Minibinder design against a Pseudomonas Knr4/Smi1-like domain-containing protein

Target sequence: MVKIIMATLINKEQQLTDIDIDSFEKLFVNKIPTSFKTHYKANNGGTPSESDMEKGLWGLPICGFYSIKYGKLKIENTITDIEFIDPEEKKYGTWAEYEFLPFAYDSGGNPIFLSLREEDYGHIYLYAPDGKNIFSISDDFEDFLKRLYQPQLSE

Starting binder sequence: MSIIEQFRKHGKAEKMIEFLEEVERNPEIAKKAAELLKEFAEAPEKEKERVMWMLYSAYQEYKKRNR

In silico complex, binder last:
Amino acid sequence: MVKIIMATLINKEQQLTDIDIDSFEKLFVNKIPTSFKTHYKANNGGTPSESDMEKGLWGLPICGFYSIKYGKLKIENTITDIEFIDPEEKKYGTWAEYEFLPFAYDSGGNPIFLSLREEDYGHIYLYAPDGKNIFSISDDFEDFLKRLYQPQLSE
Amino acid sequence: MSIIEQFRKHGKAEKMIEFLEEVERNPEIAKKAAELLKEFAEAPEKEKERVMWMLYSAYQEYKKRNR
């Protein structure tokens, strides 16, 4: 018999209200994609559990999601710490403050961000500040979540 | 085209290329790297950078464990 098992986030911060999300959205140069807001209403921050990682339920090597408003590792602070993104690779152009939305991080602490620029709206990248490297990850947040939450077939 | 040449084609920083050279020299990190290198070789061009990041992340985890 085959069962599909889906991963869940643990250690989430206090749940956001619609007003919280609307206030957060106003910081940025563009509207935030609906899929992102839907995810964060259900999951403010959070990390993969050790058990789910051991089962291979996470398809991307993230260590956690930054939270909004509540918690120590917040998106708001991460934006100001980065200030802007000017990659070594000129083909990407630049992201000014509030043109990028960092929402997750890998084991090196490198931010994963959603682009709010018109030319690549919704596209997901990893920014590795050491060497100013950009890695294209997915076309939008829905695709990112699809890659992240790998269904596992139980035996 | 070699994996190192592909990283250069994609414009990655020299430290990323140094990681791949270390992988080639150190067989004990080879199992995880081999799985990801196979995925990289099979990936469509538009997916290559995501798999490059997965390789980089695996290397960062290896370095944490092995100094």
């Amino acid at each position: 018999m085959v069962k599909i098992i889906m991963a869940t986030l643990i250690n989430k911060e206090q749940q956001l209200t619609d007003i919280d999300i609307d206030s957060f959205e106003k910081l940025f140069v563009n509207k935030i994609p609906t899929s992102f807001k839907t995810h964060y209403k259900a999951n403010n921050g959070g990390t993969p559990s050790e058990s789910d990682m051991e089962k291979g339920l996470w398809g991307l090597p993230i260590c956690g999601f930054y939270s909004i408003k509540y918690g120590k590792l917040k998106i708001e602070n991460t934006i100001t710490d980065i200030e802007f993104i000017d990659p070594e690779e000129k083909k990407y152009g630049t992201w000014a403050e509030y043109e990028f939305l960092p929402f997750a991080y890998d084991s090196g602490g490198n931010p994963i961000f959603l682009s709010l620029r018109e030319e690549d709206y919704g596209h997901i990248y990893l920014y590795a500040p050491d060497g100013k490297n950009i890695f294209s990850i997915s076309d939008d947040f829905e695709d990112f979540l699809k890659r992240l939450y790998q269904p596992q077939l139980s035996e | 085209m070699s994996i190192i040449e592909q990283f250069r084609k994609h414009g990655k920083a020299e430290k990323m290329i140094e990681f791949l050279e270390e992988v080639e020299r150190n067989p004990e990190i080879a199992k995880k790297a081999a799985e990801l290198l196979k995925e990289f070789a099979e990936a469509p061009e538009k997916e290559k950078e995501r798999v490059m990041w997965m390789l980089y992340s695996a290397y960062q985890e290896y370095k944490k464990r092995n100094r």

All structures and binding effects described here were predicted by computation, and none was measured experimentally.

Round 1. E47Y with K64L made the starting design far less likely to bind, by the model. The binder's Glu47 had formed a salt bridge with target Arg147, and its Lys64 had hydrogen-bonded to the target backbone at Ser107. The variant could not be placed reliably. Both replacements removed a charge, and either could have been responsible.

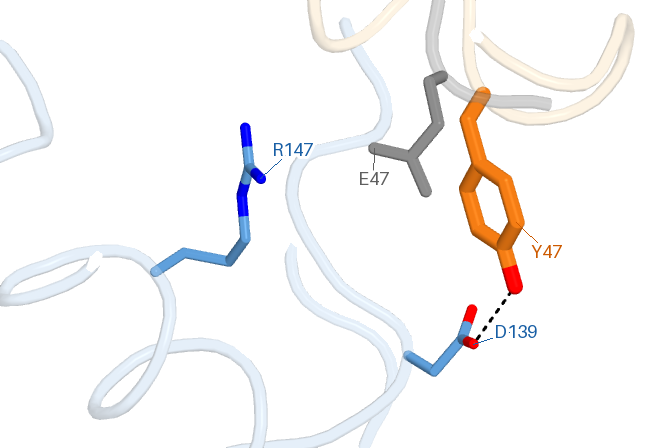
E47Y near target Asp139 and Arg147, with the old side chain gray, the new one orange and target residues blue. Only one of the repeated predictions is pictured each time, with dashes for its possible hydrogen bonds; a bond that most other predictions lack is treated as absent in the text.

Round 2. A13N with E49P was computed to be strongly unfavorable. Loop residue Ala13 had no stable target contact, but Glu49, in the binder's fourth helix, had paired with target Lys91, hydrogen-bonded to Tyr92 and the Ser136 backbone, and rested against Phe135 and Ser136. No dependable complex emerged. Proline lacks the carboxylate for those polar contacts and may also have strained the helix.

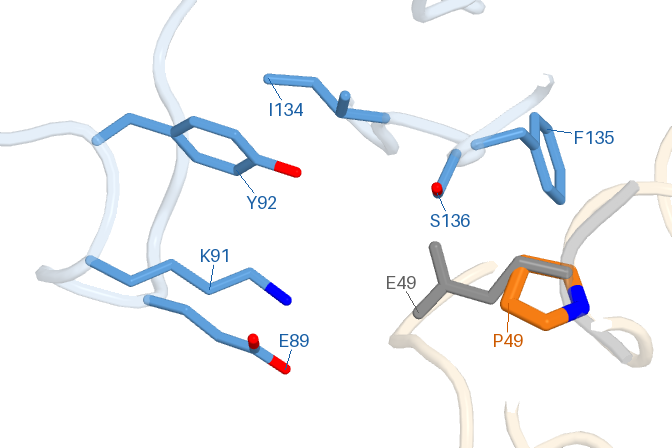
E49P beside target Lys91, Tyr92, Phe135 and Ser136.

Round 3. With E49A and Y56K, predicted binding became much less likely. Alanine suits a helix, yet the binding position was again uncertain, which pointed toward a need for the Glu49 side chain itself. However, binder Tyr56 had grazed target Asn110 and Ala128, and a new charge there could also have contributed.

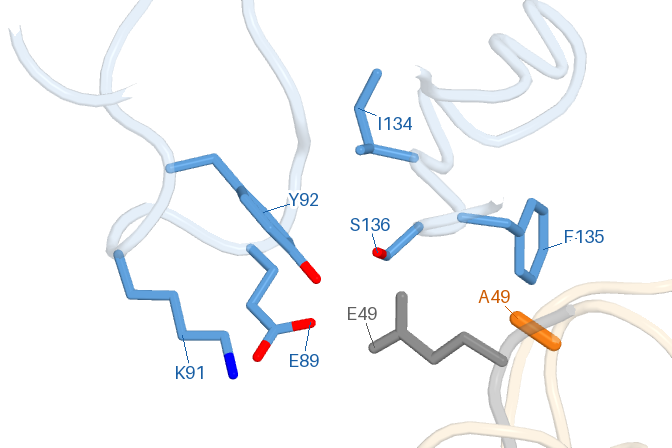
E49A near target Lys91, Tyr92, Phe135 and Ser136.

Round 4. The model rated K12L with E49Y as highly unfavorable. Lys12, on a binder loop, had made a salt bridge with target Glu89, bonded to the Ile134 backbone and leaned on Phe135. Leucine and tyrosine offered bulk but neither of the original charges, a plausible reason why no clear binding arrangement was found.

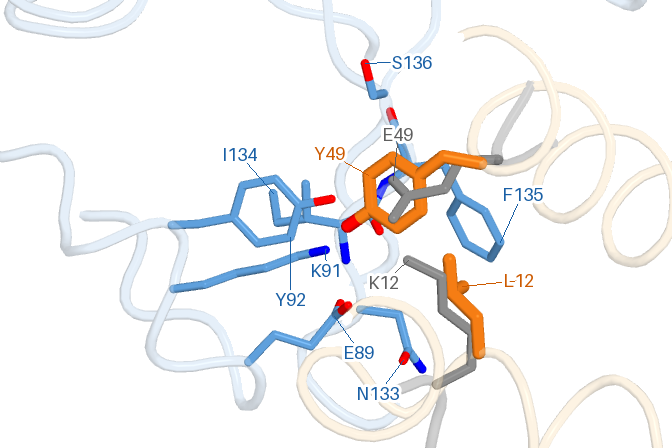
E49Y and K12L, laid onto the earlier design's pose, with target Glu89, Lys91, Tyr92 and Phe135.

Round 5. K12Q and R50K left the binder far less likely to bind in the model. Helical Arg50 had lain against target Leu60, Ile137 and the like-charged Arg147, while its backbone bonded to that of Ser136. Lysine kept the charge but lacked arginine's flat end, and glutamine could not form the salt bridge to target Glu89. The placement was unreliable, so the two effects stayed unresolved.

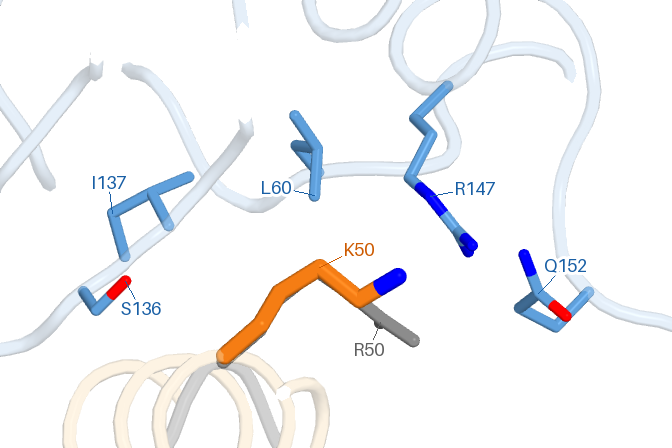
R50K among target Leu60, Ser136, Ile137 and Arg147.

Round 6. E49R with K64R carried a large computed penalty, and no convincing complex formed. The replacement of binder Lys64 was conservative, whereas Arg49 brought a positive charge to the position that had paired with target Lys91. Repulsion was a reasonable suspect, although the neutral variants at 49 had also fared badly without it.

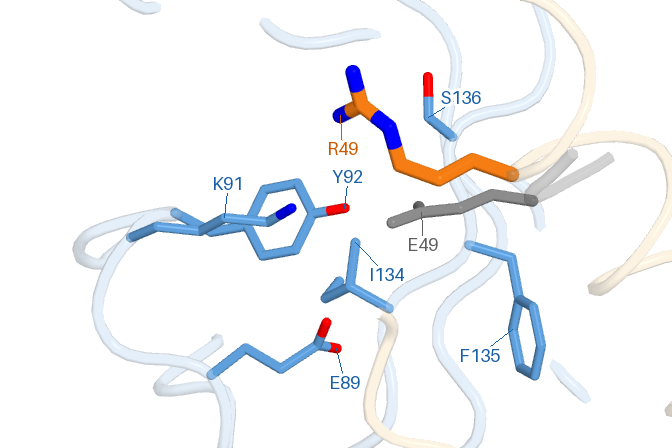
E49R, laid onto the earlier design's pose, near target Lys91, Tyr92 and Ser136.

Round 7. K15H with W53M was computed to be unfavorable. Lys15, in the binder's second helix, had only brushed target Asp130. Trp53 had nestled among target Leu60, Pro61, Asp106, Ile112, Leu126, Phe135 and Ile137, hydrogen-bonding to Asp106. Methionine has neither the broad ring nor its NH donor, which may explain why the variant found no well-defined position.

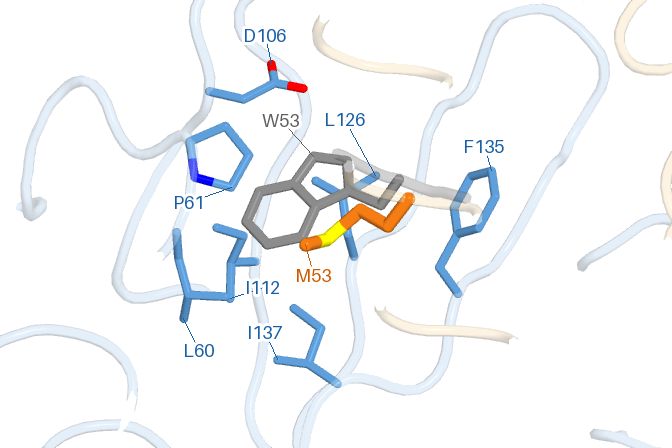
W53M amid target Leu60, Pro61, Asp106, Ile112, Leu126, Phe135 and Ile137.

Round 8. By the model, R50N with Y56F was much less likely to bind. Phenylalanine removed only a hydroxyl from a marginal binder contact, while asparagine was probably too short and polar to cover target Leu60 and Ile137 as Arg50 had. No trustworthy complex was available to check this.

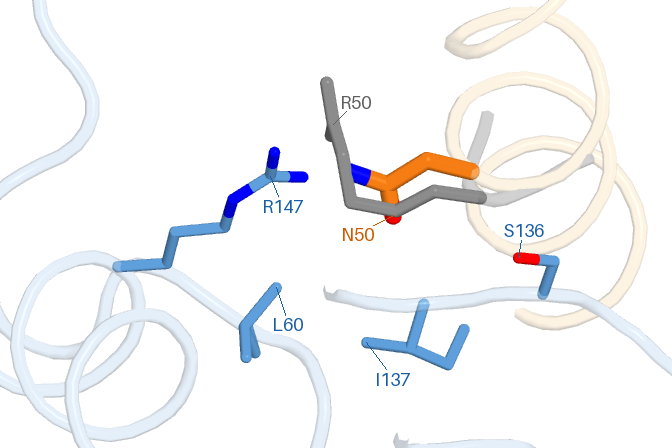
R50N near target Leu60, Ser136, Ile137 and Arg147.

Round 9. G11P with A13D left the predicted likelihood of binding essentially unchanged. In the binder loop, Pro11 skimmed target Glu89 and Asn133 just as glycine had, and Asp13, like alanine, found no lasting partner. Binder Glu49 lost its contacts with Lys91 and Phe135 at no evident net cost, so that salt bridge alone might not explain the earlier results at 49. The starting sequence remained the working design.

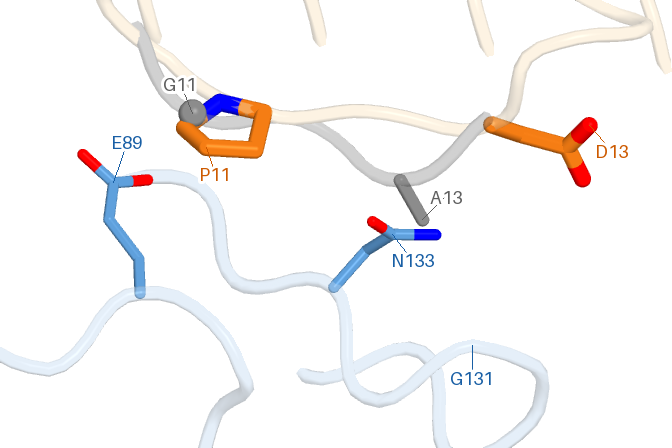
G11P and A13D beside target Glu89, Gly131 and Asn133.

Round 10. A13I with R50D proved sharply unfavorable in the calculation and gave no reliable placement. An acid at binder position 50 might have been expected to complement target Arg147. The result suggested that arginine's reach and packing mattered more than relieving like charges, though the bulkier Ile13 could have shared the blame.

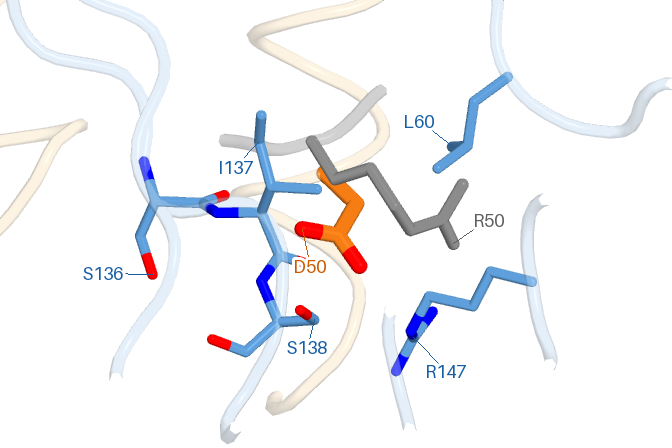
R50D, laid onto the earlier design's pose, with target Leu60, Ile137 and Arg147.

Round 11. A13S with N66Q made binding far more likely, by the model. Where Ala13 had lacked a steady partner, Ser13 hydrogen-bonded to target Asn133 through both backbone and side chain. Binder Met16 also settled against Asn133 and Gln60 bonded to target Asn110, while Glu49 lost its packing on Phe135. Position 66 made no sustained contact in either form, so the small serine hydroxyl was the likelier cause. This variant became the working design.

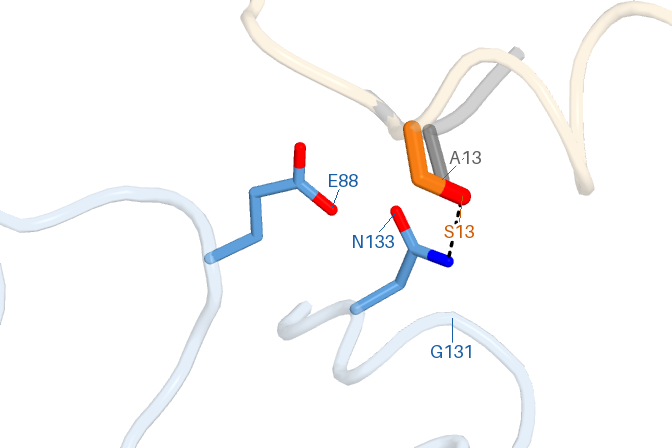
A13S next to target Glu88, Gly131 and Asn133.

Round 12. Adding K46F and E47M to the working design was computed to be very unfavorable. On the binder's fourth helix, Lys46 had lightly touched target Asp139 and Glu47 had paired with Arg147. The variant's position became uncertain, consistent with nonpolar side chains being a poor match for this charged patch.

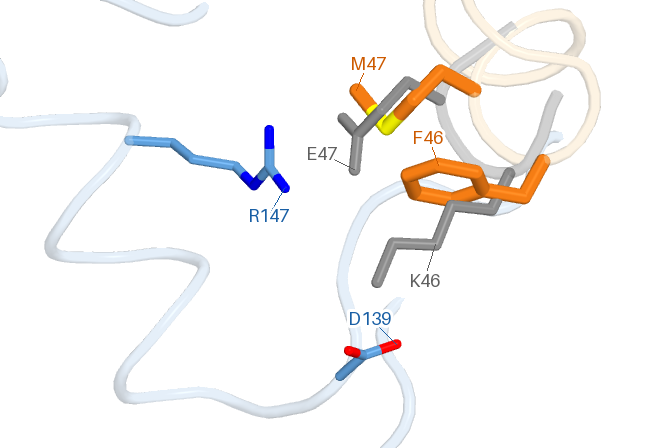
K46F and E47M, laid onto the earlier design's pose, near target Asp139 and Arg147.

Round 13. R50P with Y56M was less likely to bind, according to the model. Pro50 touched target Ile137 but gave up arginine's packing on Arg147 and the backbone bond to Ser136, perhaps because proline has no amide hydrogen. Met56 reached target Phe135, and binder Trp53 added Ile62. Farther along the helix, Gln60 and Lys64 lost their hydrogen bonds to target Asn110 and Ser107. The new nonpolar contacts apparently did not repay these losses.

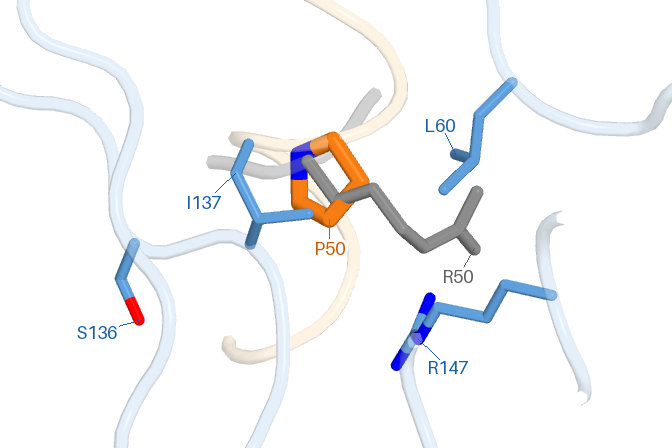
R50P beside target Leu60, Ser136, Ile137 and Arg147.

Round 14. E35L with R67Q was computed to be favorable, and both were carried into the working design. Neither position, in the binder's third helix and at its C-terminus, engaged the target steadily before or after. Binder Glu49 regained its packing on target Phe135. An indirect effect through the fold was possible, but the contacts did not clearly explain the gain.

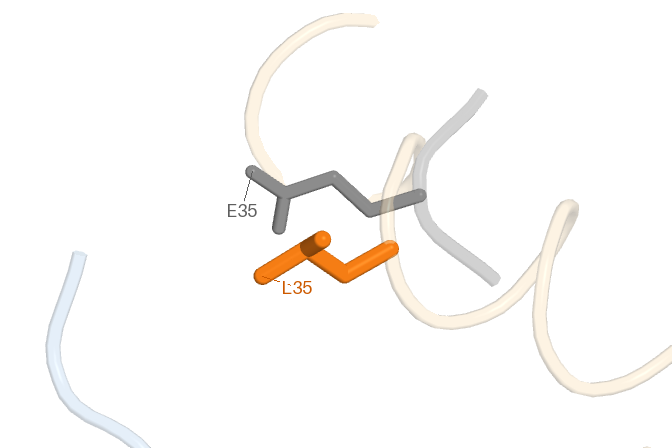
E35L, with no target residue close enough to be drawn.

Round 15. Predicted binding grew far less likely with K15Y and W53I. In the working design, Lys15 had formed a salt bridge with target Asp130, and Trp53 had filled its largely hydrophobic site while bonding to Asp106. Tyrosine lacked the charge, and isoleucine the ring and donor. As with Met53, no dependable complex emerged, though both tests had also altered Lys15.

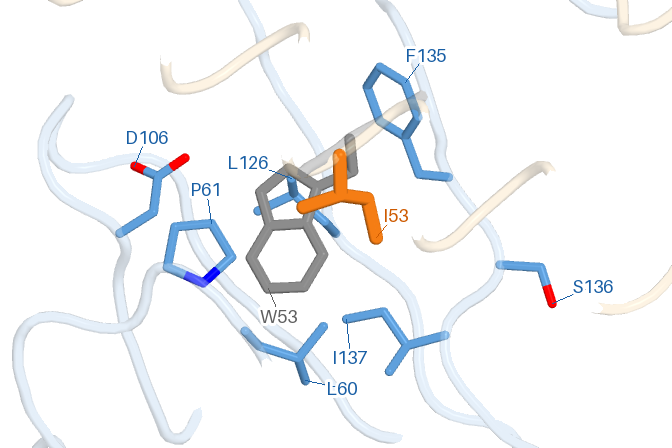
W53I among target Leu60, Pro61, Asp106, Leu126, Phe135 and Ile137.

Round 16. S13A with L55A was strongly unfavorable in the model. Ala13 kept the backbone bond to target Asn133 and touched Gly131, but the side-chain hydrogen bond disappeared. A new bond from binder Glu61 to target Ser107 did not make up the difference. This supported a role for the Ser13 hydroxyl, although shrinking Leu55, which had no regular target contact, might have loosened the binder's fold.

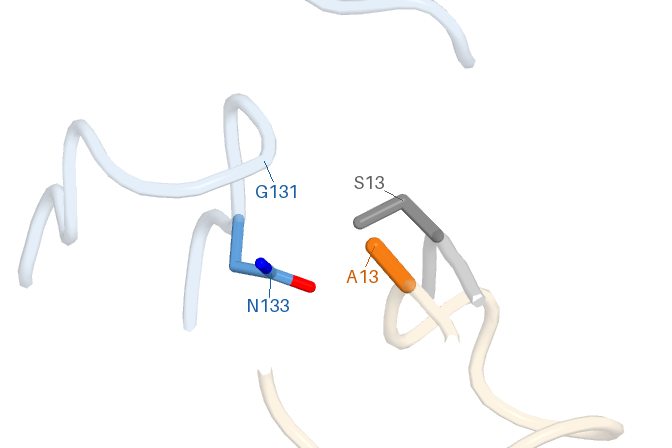
S13A near target Gly131 and Asn133.

The best design came from round 14 and carried A13S, E35L, N66Q and R67Q. Its interface was confidently modeled, and it was predicted to be far more likely to bind than the starting design.

Final binder sequence: MSIIEQFRKHGKSEKMIEFLEEVERNPEIAKKAALLLKEFAEAPEKEKERVMWMLYSAYQEYKKRQQ

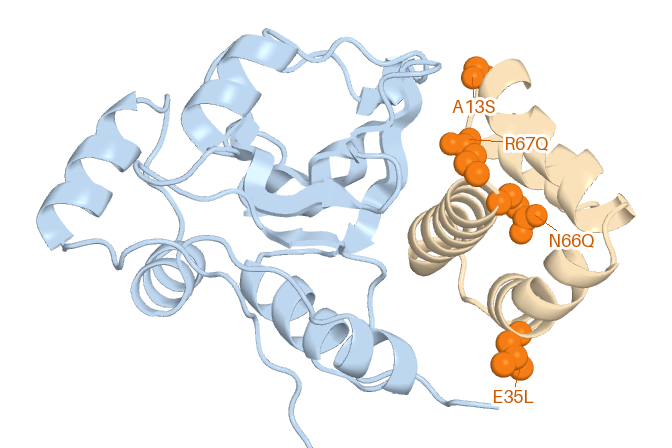
The final complex, with the target pale blue, the binder pale orange and the side chains that differ from the start as orange spheres.

The predictions favored a helix centered on a large aromatic hydrogen-bond donor, Trp53, set among the target's hydrophobic residues and bonded to Asp106. Binder Met52 and Met54 added nonpolar cover on target Phe135 and Pro61. Around them, the model preferred an acidic Glu49 facing target Lys91 and Tyr92, a long Arg50 against Ile137 and Arg147, and Lys46 and Glu47 opposite Asp139 and Arg147. Binder Ser57 and Gln60 supplied hydrogen bonds to target Ser107 and Asn110.

At the binder's loop and second helix, the favored side chains were lysines at 12 and 15 for target Glu89 and Asp130, with a small hydroxyl at 13 and Met16 against Asn133. The predictions argued against shrinking Trp53, replacing Glu49 or Arg50, neutralizing the paired charges, or putting proline in the contact helix. Because replacements always came in pairs, each single-position preference remained an inference.